# Recognizing the toxin RelE with a helical minibinder

The site on RelE, a bacterial addiction module toxin, posed a problem of mixed chemistry. Aromatic and aliphatic side chains lay along a helix and a neighbouring strand, interspersed with acidic and basic groups. A binder had to cover the nonpolar surface while leaving those charges either paired or in water.

The target sequence was: MKLIFDPRAEKFLDKIRDKERTKVFEYILLFEEYGFELDNRYLKKVTKNIWELRPKNIRLFFIKRATNYLIVHAMYKKSQKITKKTLKLLEKRIKSYL

The starting minibinder, 90 residues long, was: QISFSEFYEIFREAFREFKAFVRQNGFDPRDYRGDEDDFLDHDELYDEFVSLFSAFFPRGFGHNPTNEEQAEEFAKSFISRFFYFFEHRR

In silico complex, binder last:
């Protein structure tokens, strides 16, 4: 299944350093190939509907849709646990796609 | 300069060609035994990956025309992980 990017997430990915973007792309290709077989070094569940890819110091949050995955948000890692602020942002953004 | 999503679409197509090359030349993922050193020593895999993807790195990720070095660095990192997870699927 193909990945689709929220414009705000894409804007973030366009601004990061070249080496960071390359690592993000590597993890996206690995996910496209192996999906949820990836272990927790690469992929973690955030909530029942939200997943995160973890390329180094960057986090990509996504949901599964009928025919694609939607990357709803991309950011630099702030802490080992996702913050309540980030969770609220994710939930609000996902609602706009429903 | 193209956006991340535009680069992603182009690279997905090149990656399909790379996987076909792997199968056609006896590097069928189903035949690998999980020896990571074998993956890293396969110059033919690195050369093909670099050949397929080097044209895309300058256009998608940087403002400088990227050299072969960036494509090789990506190839080394990605190929070893790609075959590592393939081997551990079974």
């Amino acid at each position: 299944m193909k990945l689709i990017f929220d414009p705000r997430a894409e804007k973030f990915l366009d601004k990061i350093r070249d080496k960071e973007r390359t690592k993000v792309f590597e993890y996206i290709l690995l996910f496209e190939e192996y999906g949820f077989e990836l272990d927790n070094r690469y992929l973690k569940k955030v909530t029942k509907n939200i997943w995160e890819l973890r390329p180094k110091n960057i986090r990509l949050f996504f949901i599964k849709r009928a025919t694609n995955y939607l990357i709803v948000h991309a950011m630099y890692k702030k802490s080992q646990k996702i913050t309540k602020k980030t969770l609220k942002l994710l939930e609000k953004r996902i609602k706009s796609y429903l | 300069q193209i956006s991340f999503s535009e680069f992603y679409e182009i690279f997905r197509e090149a990656f399909r060609e790379f996987k076909a090359f792997v199968r056609q030349n006896g590097f069928d993922p189903r035949d690998y035994r999980g020896d990571e050193d074998d993956f890293l020593d396969h110059d033919e895999l690195y050369d093909e990956f670099v050949s397929l993807f080097s044209a895309f790195f300058p256009r998608g990720f940087g403002h400088n025309p990227t050299n072969e070095e960036q494509a090789e660095e990506f190839a080394k990192s990605f190929i070893s992980r790609f075959f590592y997870f393939f081997e551990h699927r079974r």

The binder met RelE mainly through helices 1 and 3. Each candidate was made from the best design so far, the incumbent, and compared with it. All structures and binding outcomes here were computed predictions, not measurements.

## Y8→E and F11→L

The candidate carrying Y8→E and F11→L was a poorer predicted binder than the starting design. In binder helix 1, Y8 had lain against the target's L3, F5, F25 and I28 and hydrogen-bonded to E32 and the L3 backbone, while F11 had covered target F25 and L29. The candidate could not be placed reliably, so its contacts were unknown. A carboxylate near both nonpolar residues and target E32 was plausibly costly, though the smaller leucine may also have contributed.

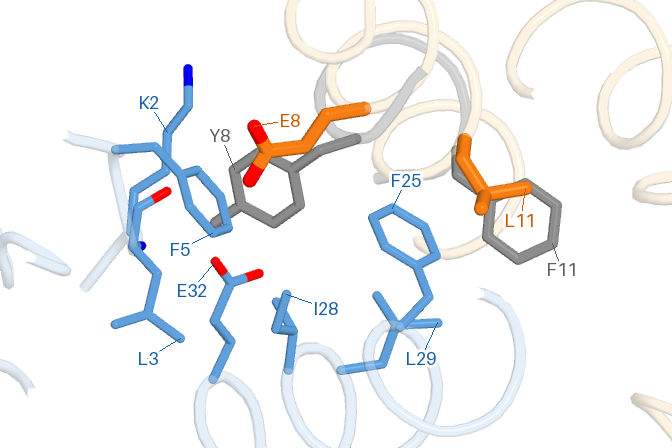
Y8→E and F11→L are shown with old side chains in gray, new ones in orange and target residues, including F5, F25, L29 and E32, in blue. Here and below, any dashes link polar atoms that lie close in one sampled model; the description keeps to bonds found in a majority of the models.

## F61→Q and R81→W

Together, F61→Q and R81→W were predicted to diminish binding. The binder's loop residue F61 had rested on target R21, T22 and F25. In helix 3, R81 had formed a salt bridge with target E26 and lain along L30 and Y42. Tryptophan could not preserve that charge pair, and glutamine offered less nonpolar surface than phenylalanine. With no dependable model of the new complex, both explanations remained conjecture.

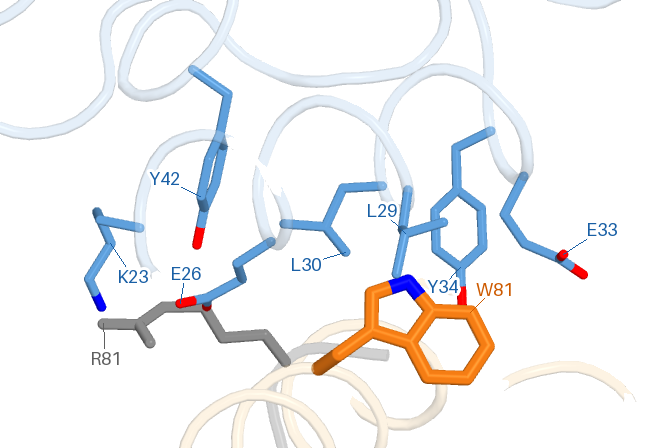
R81→W appears among target residues including K23, E26, L30 and Y42.

## F7→T and F82→Y

With F7→T and F82→Y, predicted binding was stronger. In helix 1, T7 kept the old contact with target F25 and added a hydrogen bond to R21. In helix 3, Y82 preserved the packing against target E33 and Y34 and the backbone hydrogen bond to Y34, and gained a hydrogen bond to E33. Binder F61 lost touch with target F25. Each substitution supplied a hydroxyl while retaining its packing partners, so either could have been responsible. Both were carried forward.

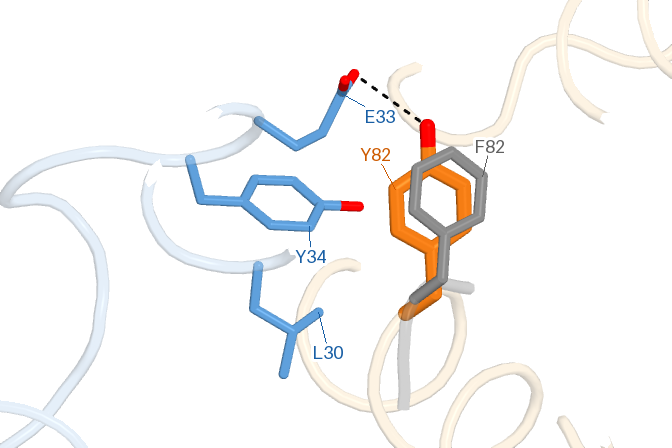
F82→Y is drawn beside target L30, E33 and Y34.

## F4→T

The single substitution F4→T was predicted to boost binding. At the start of helix 1, phenylalanine had sat among target F5, L13, R21, V24 and F25, with its backbone hydrogen-bonded to D14. Threonine kept all of these except V24 and added hydrogen bonds to both the side chain and backbone of D14. Its methyl and hydroxyl groups apparently suited a nonpolar hollow with a polar rim, even though binder T7 and F61 lost their links to target R21. This candidate became the incumbent.

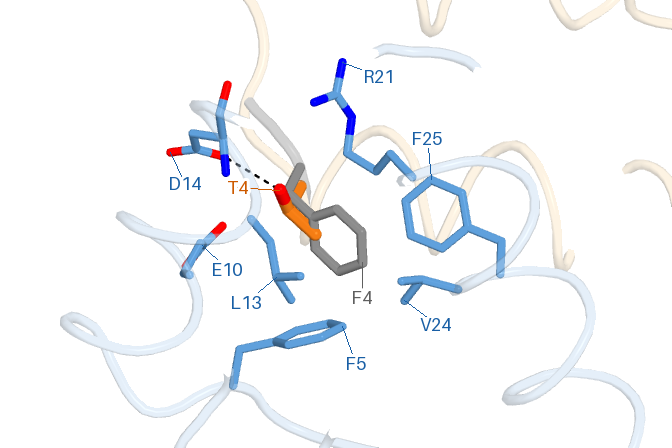
F4→T is shown with target residues including F5, L13, D14, R21 and F25.

## E9→D and F15→Y

Predicted binding was much weaker after E9→D and F15→Y, both in helix 1. D9 maintained the salt bridge to target K2. F15 had lain against target L29 and E33, whereas Y15 kept L29 and hydrogen-bonded to E33. Meanwhile, binder Y82 lost its packing on target E33 and Y34. The new hydroxyl may have disturbed this shared patch, although its effect was not separated from that of the shorter acid. New hydrogen bonds elsewhere did not compensate.

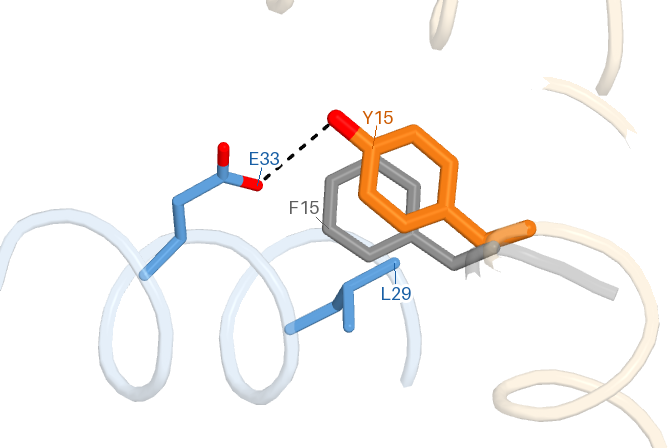
F15→Y appears next to target L29 and E33.

## F61→Q and F74→T

Combining F61→Q with F74→T gave a poorer predicted binder. The loop's F61 by now rested on target D18, and glutamine found no lasting partner. In helix 3, F74 had covered target T22 and E26, but threonine only grazed E26. Binder Y8 also left target F5, and Y82 lost its packing on target E33 and Y34. Removing the rings seemed to unsettle the interface well beyond their own positions.

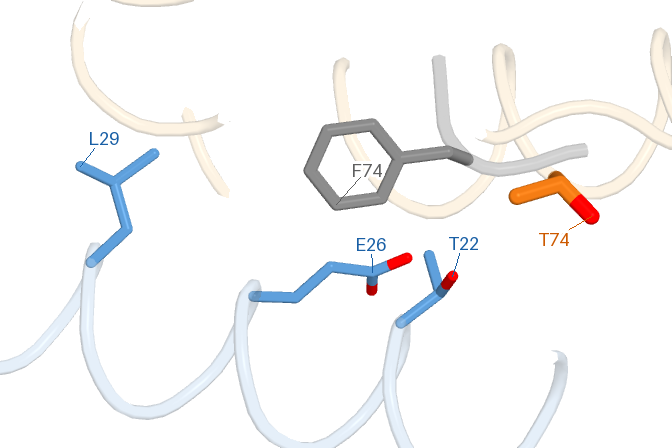
F74→T is drawn with target T22, E26 and L29.

## T4→N and R81→N

The pair T4→N and R81→N was predicted to diminish binding sharply. N4 hydrogen-bonded to target D14, R21 and the E10 backbone, but of threonine's packing partners it retained only L13. N81 still touched target L30 but gave up Y42 and the salt bridge to E26. Asparagine probably lacked the nonpolar surface useful at the first position, and the length and charge useful at the second.

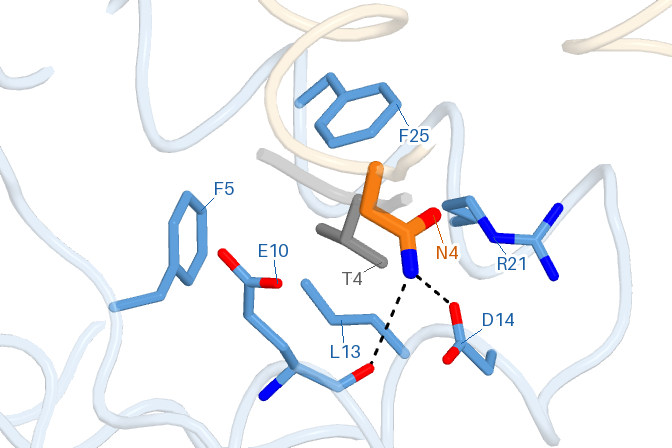
T4→N is shown among target F5, E10, L13, D14, R21 and F25.

## Q70→H and Y82→R

Introducing Q70→H and Y82→R into helix 3 produced a far poorer predicted binder. Q70 had merely brushed target D18, whereas Y82 had been seated against target E33 and Y34. Neither replacement held a steady contact, and the binder shifted, losing some packing by its Y8, F74 and F78. Arginine might have seemed a natural partner for target E33, but no salt bridge formed. Loss of the ring was the likelier cause.

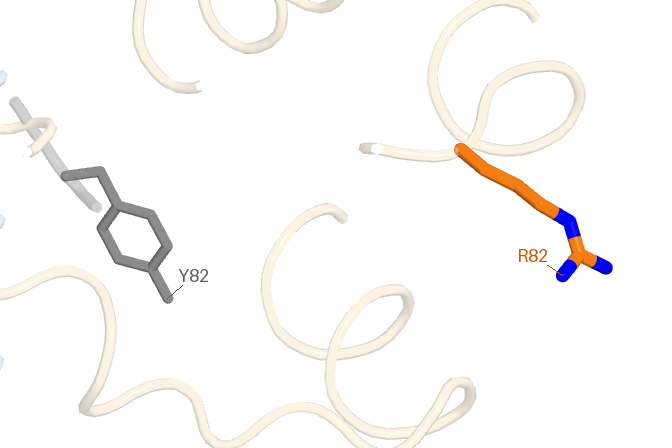
Y82→R is shown with the old binder laid onto the new pose and no target residue near enough to draw.

## R81→K and F86→W

R81→K and F86→W yielded a better predicted binder. K81 reproduced arginine's salt bridge to target E26 and its packing on L30 and Y42, and stayed close to the like charge of K23. Farther along helix 3, W86 lay against target Y34 as phenylalanine had, and restored a backbone hydrogen bond to it that the starting design had made. The larger ring may have seated this end better, but such similar contacts did not settle the cause. Both substitutions passed into the incumbent.

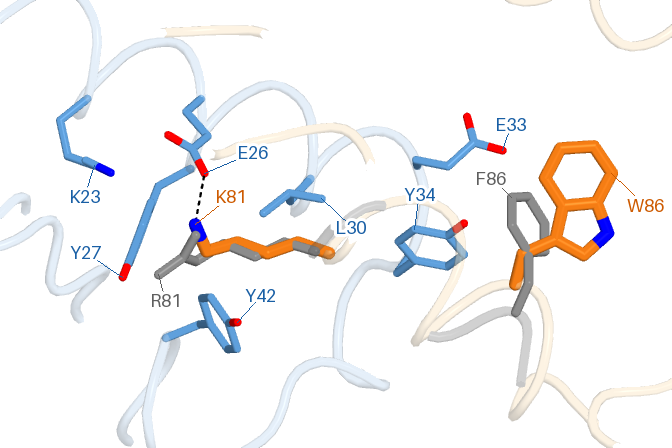
R81→K and F86→W appear with target residues including K23, E26, L30, Y34 and Y42.

## Q70→M

Q70→M left predicted binding essentially unchanged. Glutamine had no stable partner in this incumbent, while methionine reached target D18. In helix 1, binder Y8 exchanged target L3 for L29, and binder F11 lost its contact with L29. The added contact at the edge brought no evident net benefit, and the incumbent stayed.

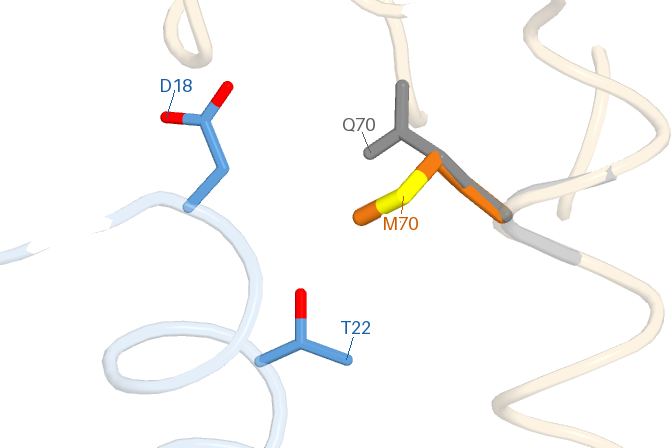
Q70→M is drawn near target D18 and T22.

## F61→Y, Y82→L and F85→W

With F61→Y, Y82→L and F85→W, predicted binding was far weaker. Y61 lost the loop's contact with target D18, and L82 failed to hold target E33 and Y34. F85 had fitted among target Y34, L38, D39 and Y42, but W85 made only a backbone hydrogen bond to Y34. The binder moved, and its Y8 parted from target L3 and F5. This again suggested a need for a ring at binder position 82, although excess bulk at 85 was also plausible.

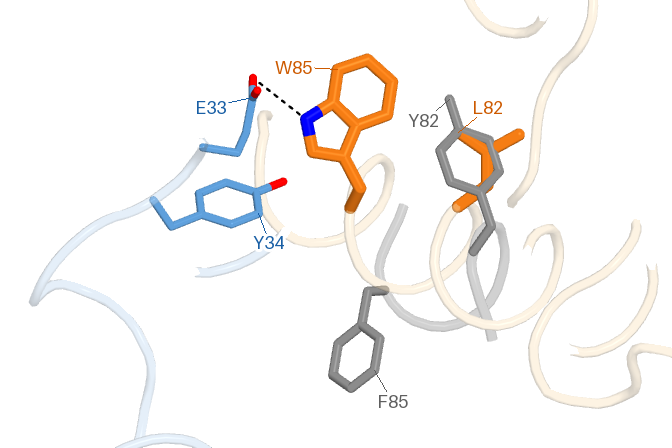
F85→W and Y82→L are shown by target E33 and Y34, with the old binder laid onto the new pose.

## S5→G, Y8→L and E73→D

The combination of S5→G, Y8→L and E73→D was predicted to boost binding. G5 lost serine's side-chain hydrogen bond to target E10 but kept the backbone one. L8 retained the nonpolar patch of target F5, F25 and I28 while releasing L3 and E32, and binder R12 took over the hydrogen bond to the L3 backbone. In helix 3, D73 lost glutamate's salt bridge to target K19.

Leucine may have matched the patch while leaving room for binder R12. Since all three positions shed contacts, however, the gain was not readily explained. All three substitutions were kept.

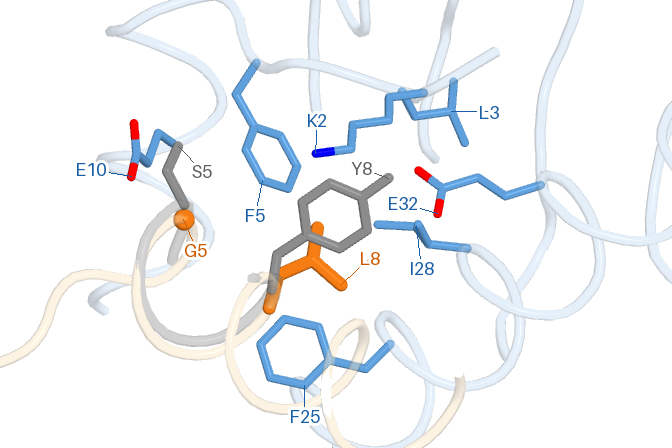
Y8→L and S5→G appear with target residues including L3, F5, E10, F25 and I28.

## T66→R and Y84→D

After T66→R and Y84→D, predicted binding was about the same. Binder position 66, in a loop, had no stable contact with either side chain. D84 in helix 3 formed a salt bridge with target R41, where tyrosine had been unengaged. That gain was perhaps offset as binder R89 lost target E37 and W86 lost its backbone hydrogen bond to target Y34. Neither substitution was retained.

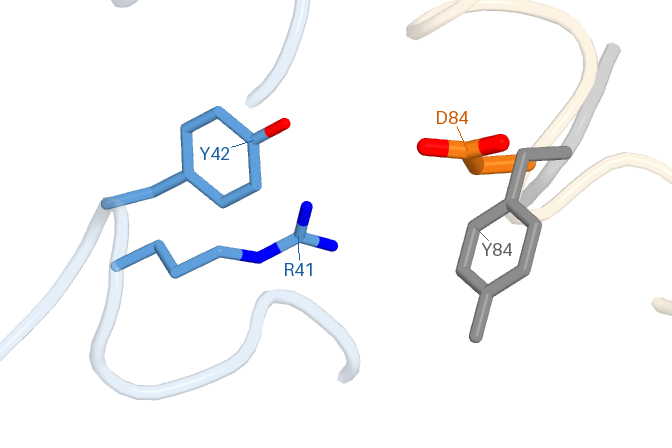
Y84→D is drawn beside target R41 and Y42.

## S54→T, Y82→F and F85→A

The candidate with S54→T, Y82→F and F85→A was a poorer predicted binder. Position 54, in binder helix 2, had no steady target contact before or after, and F82 preserved tyrosine's contacts with target E33 and Y34. The conspicuous change was at A85, which touched target Y34 but could no longer reach L38 or Y42. Binder W86 also lost its backbone hydrogen bond to target Y34.

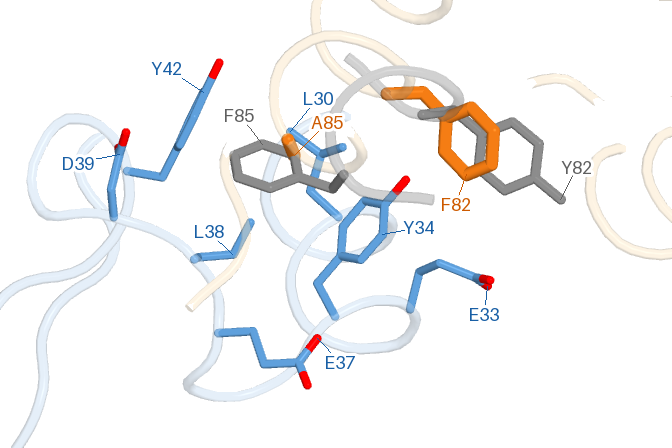
Y82→F and F85→A are shown with target residues including E33, Y34, L38 and Y42.

## Y82→F and F85→A

Made without S54→T, the substitutions Y82→F and F85→A still gave weaker predicted binding than the incumbent, so the loss did not require the helix 2 change. F82 again kept its partners, and A85 again lost target L38 and Y42. Uncovering that nonpolar surface was the most economical explanation, though removal of the hydroxyl from binder position 82 could have shared the cost.

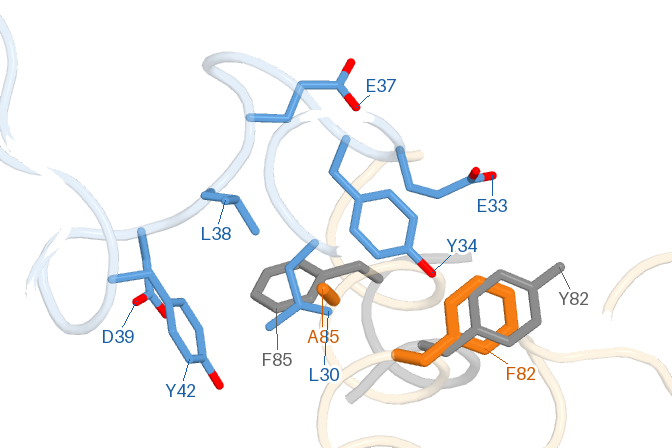
Y82→F and F85→A appear against target residues including L30, Y34, L38 and Y42.

## R89→E

The charge reversal R89→E made little difference to predicted binding. At the end of helix 3, arginine had leaned on target Y34 and paired with E37. Glutamate held neither, and binder W86 lost its backbone hydrogen bond to target Y34. An exposed terminal salt bridge may have been worth little, since water competes well for such charges. The incumbent kept R89.

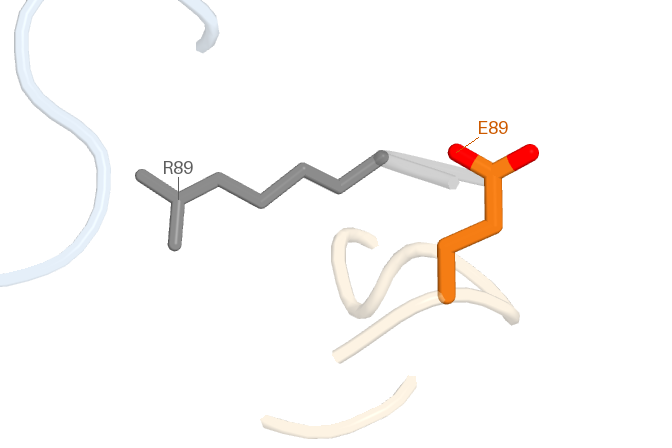
R89→E is shown with the old binder laid onto the new pose and no target residue within drawing range.

## F15→W

F15→W was predicted to diminish binding. Phenylalanine in helix 1 had spanned target L29 and E33, whereas tryptophan lay against E33, hydrogen-bonded to it and abandoned L29. As in the candidate containing Y15, a new bond to this glutamate accompanied lost packing, which suggested that the plain phenyl ring fitted best. The substitution was not kept.

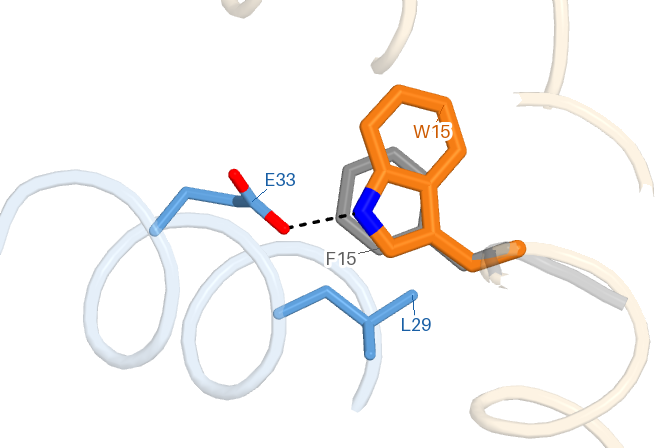
F15→W is drawn with target L29 and E33.

## The final design and the preferences of the site

The best design carried F4→T, S5→G, F7→T, Y8→L, E73→D, R81→K, F82→Y and F86→W. It was a far better predicted binder than the start, with a confidently modelled interface.

Its sequence was: QISTGETLEIFREAFREFKAFVRQNGFDPRDYRGDEDDFLDHDELYDEFVSLFSAFFPRGFGHNPTNEEQAEDFAKSFISKYFYFWEHRR

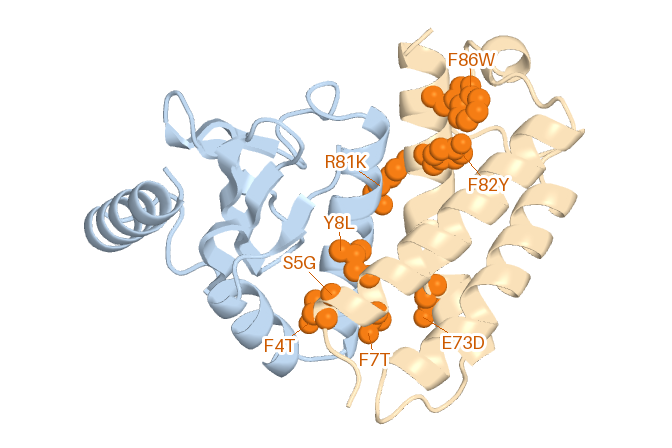
The whole final complex is shown with the target in pale blue, the binder in pale orange and side chains that differ from the start as orange spheres.

On binder helix 1, the predictions favored threonine at position 4, where it combined nonpolar packing with hydrogen bonds to target D14. This was the only gain traced to a single substitution. Binder T7, L8, F11 and F15 covered the nonpolar stretch of target F5, F25, I28 and L29, flanked by salt bridges from binder E9, R12 and K19 to target K2, E32 and E33, respectively.

On helix 3, the favored designs kept phenylalanines at 74 and 78 over target T22, E26, L29 and L30, and a long cation at 81 opposite target E26. Around target Y34 they placed an aromatic cluster of Y82, F85 and W86, with F85 extending to target L38 and Y42.

The predictions disfavored larger, hydrogen-bonding rings at binder position 15. On the evidence of combined substitutions, they also argued against an acid at 8, asparagine at 4, loss of the charge at 81, removal of the rings at 74 or 82, and either alanine or tryptophan at 85. Peripheral contacts at 70, 84 and 89 appeared to matter little. Overall, the predictions favored new polar contacts only where the surrounding nonpolar packing was largely preserved.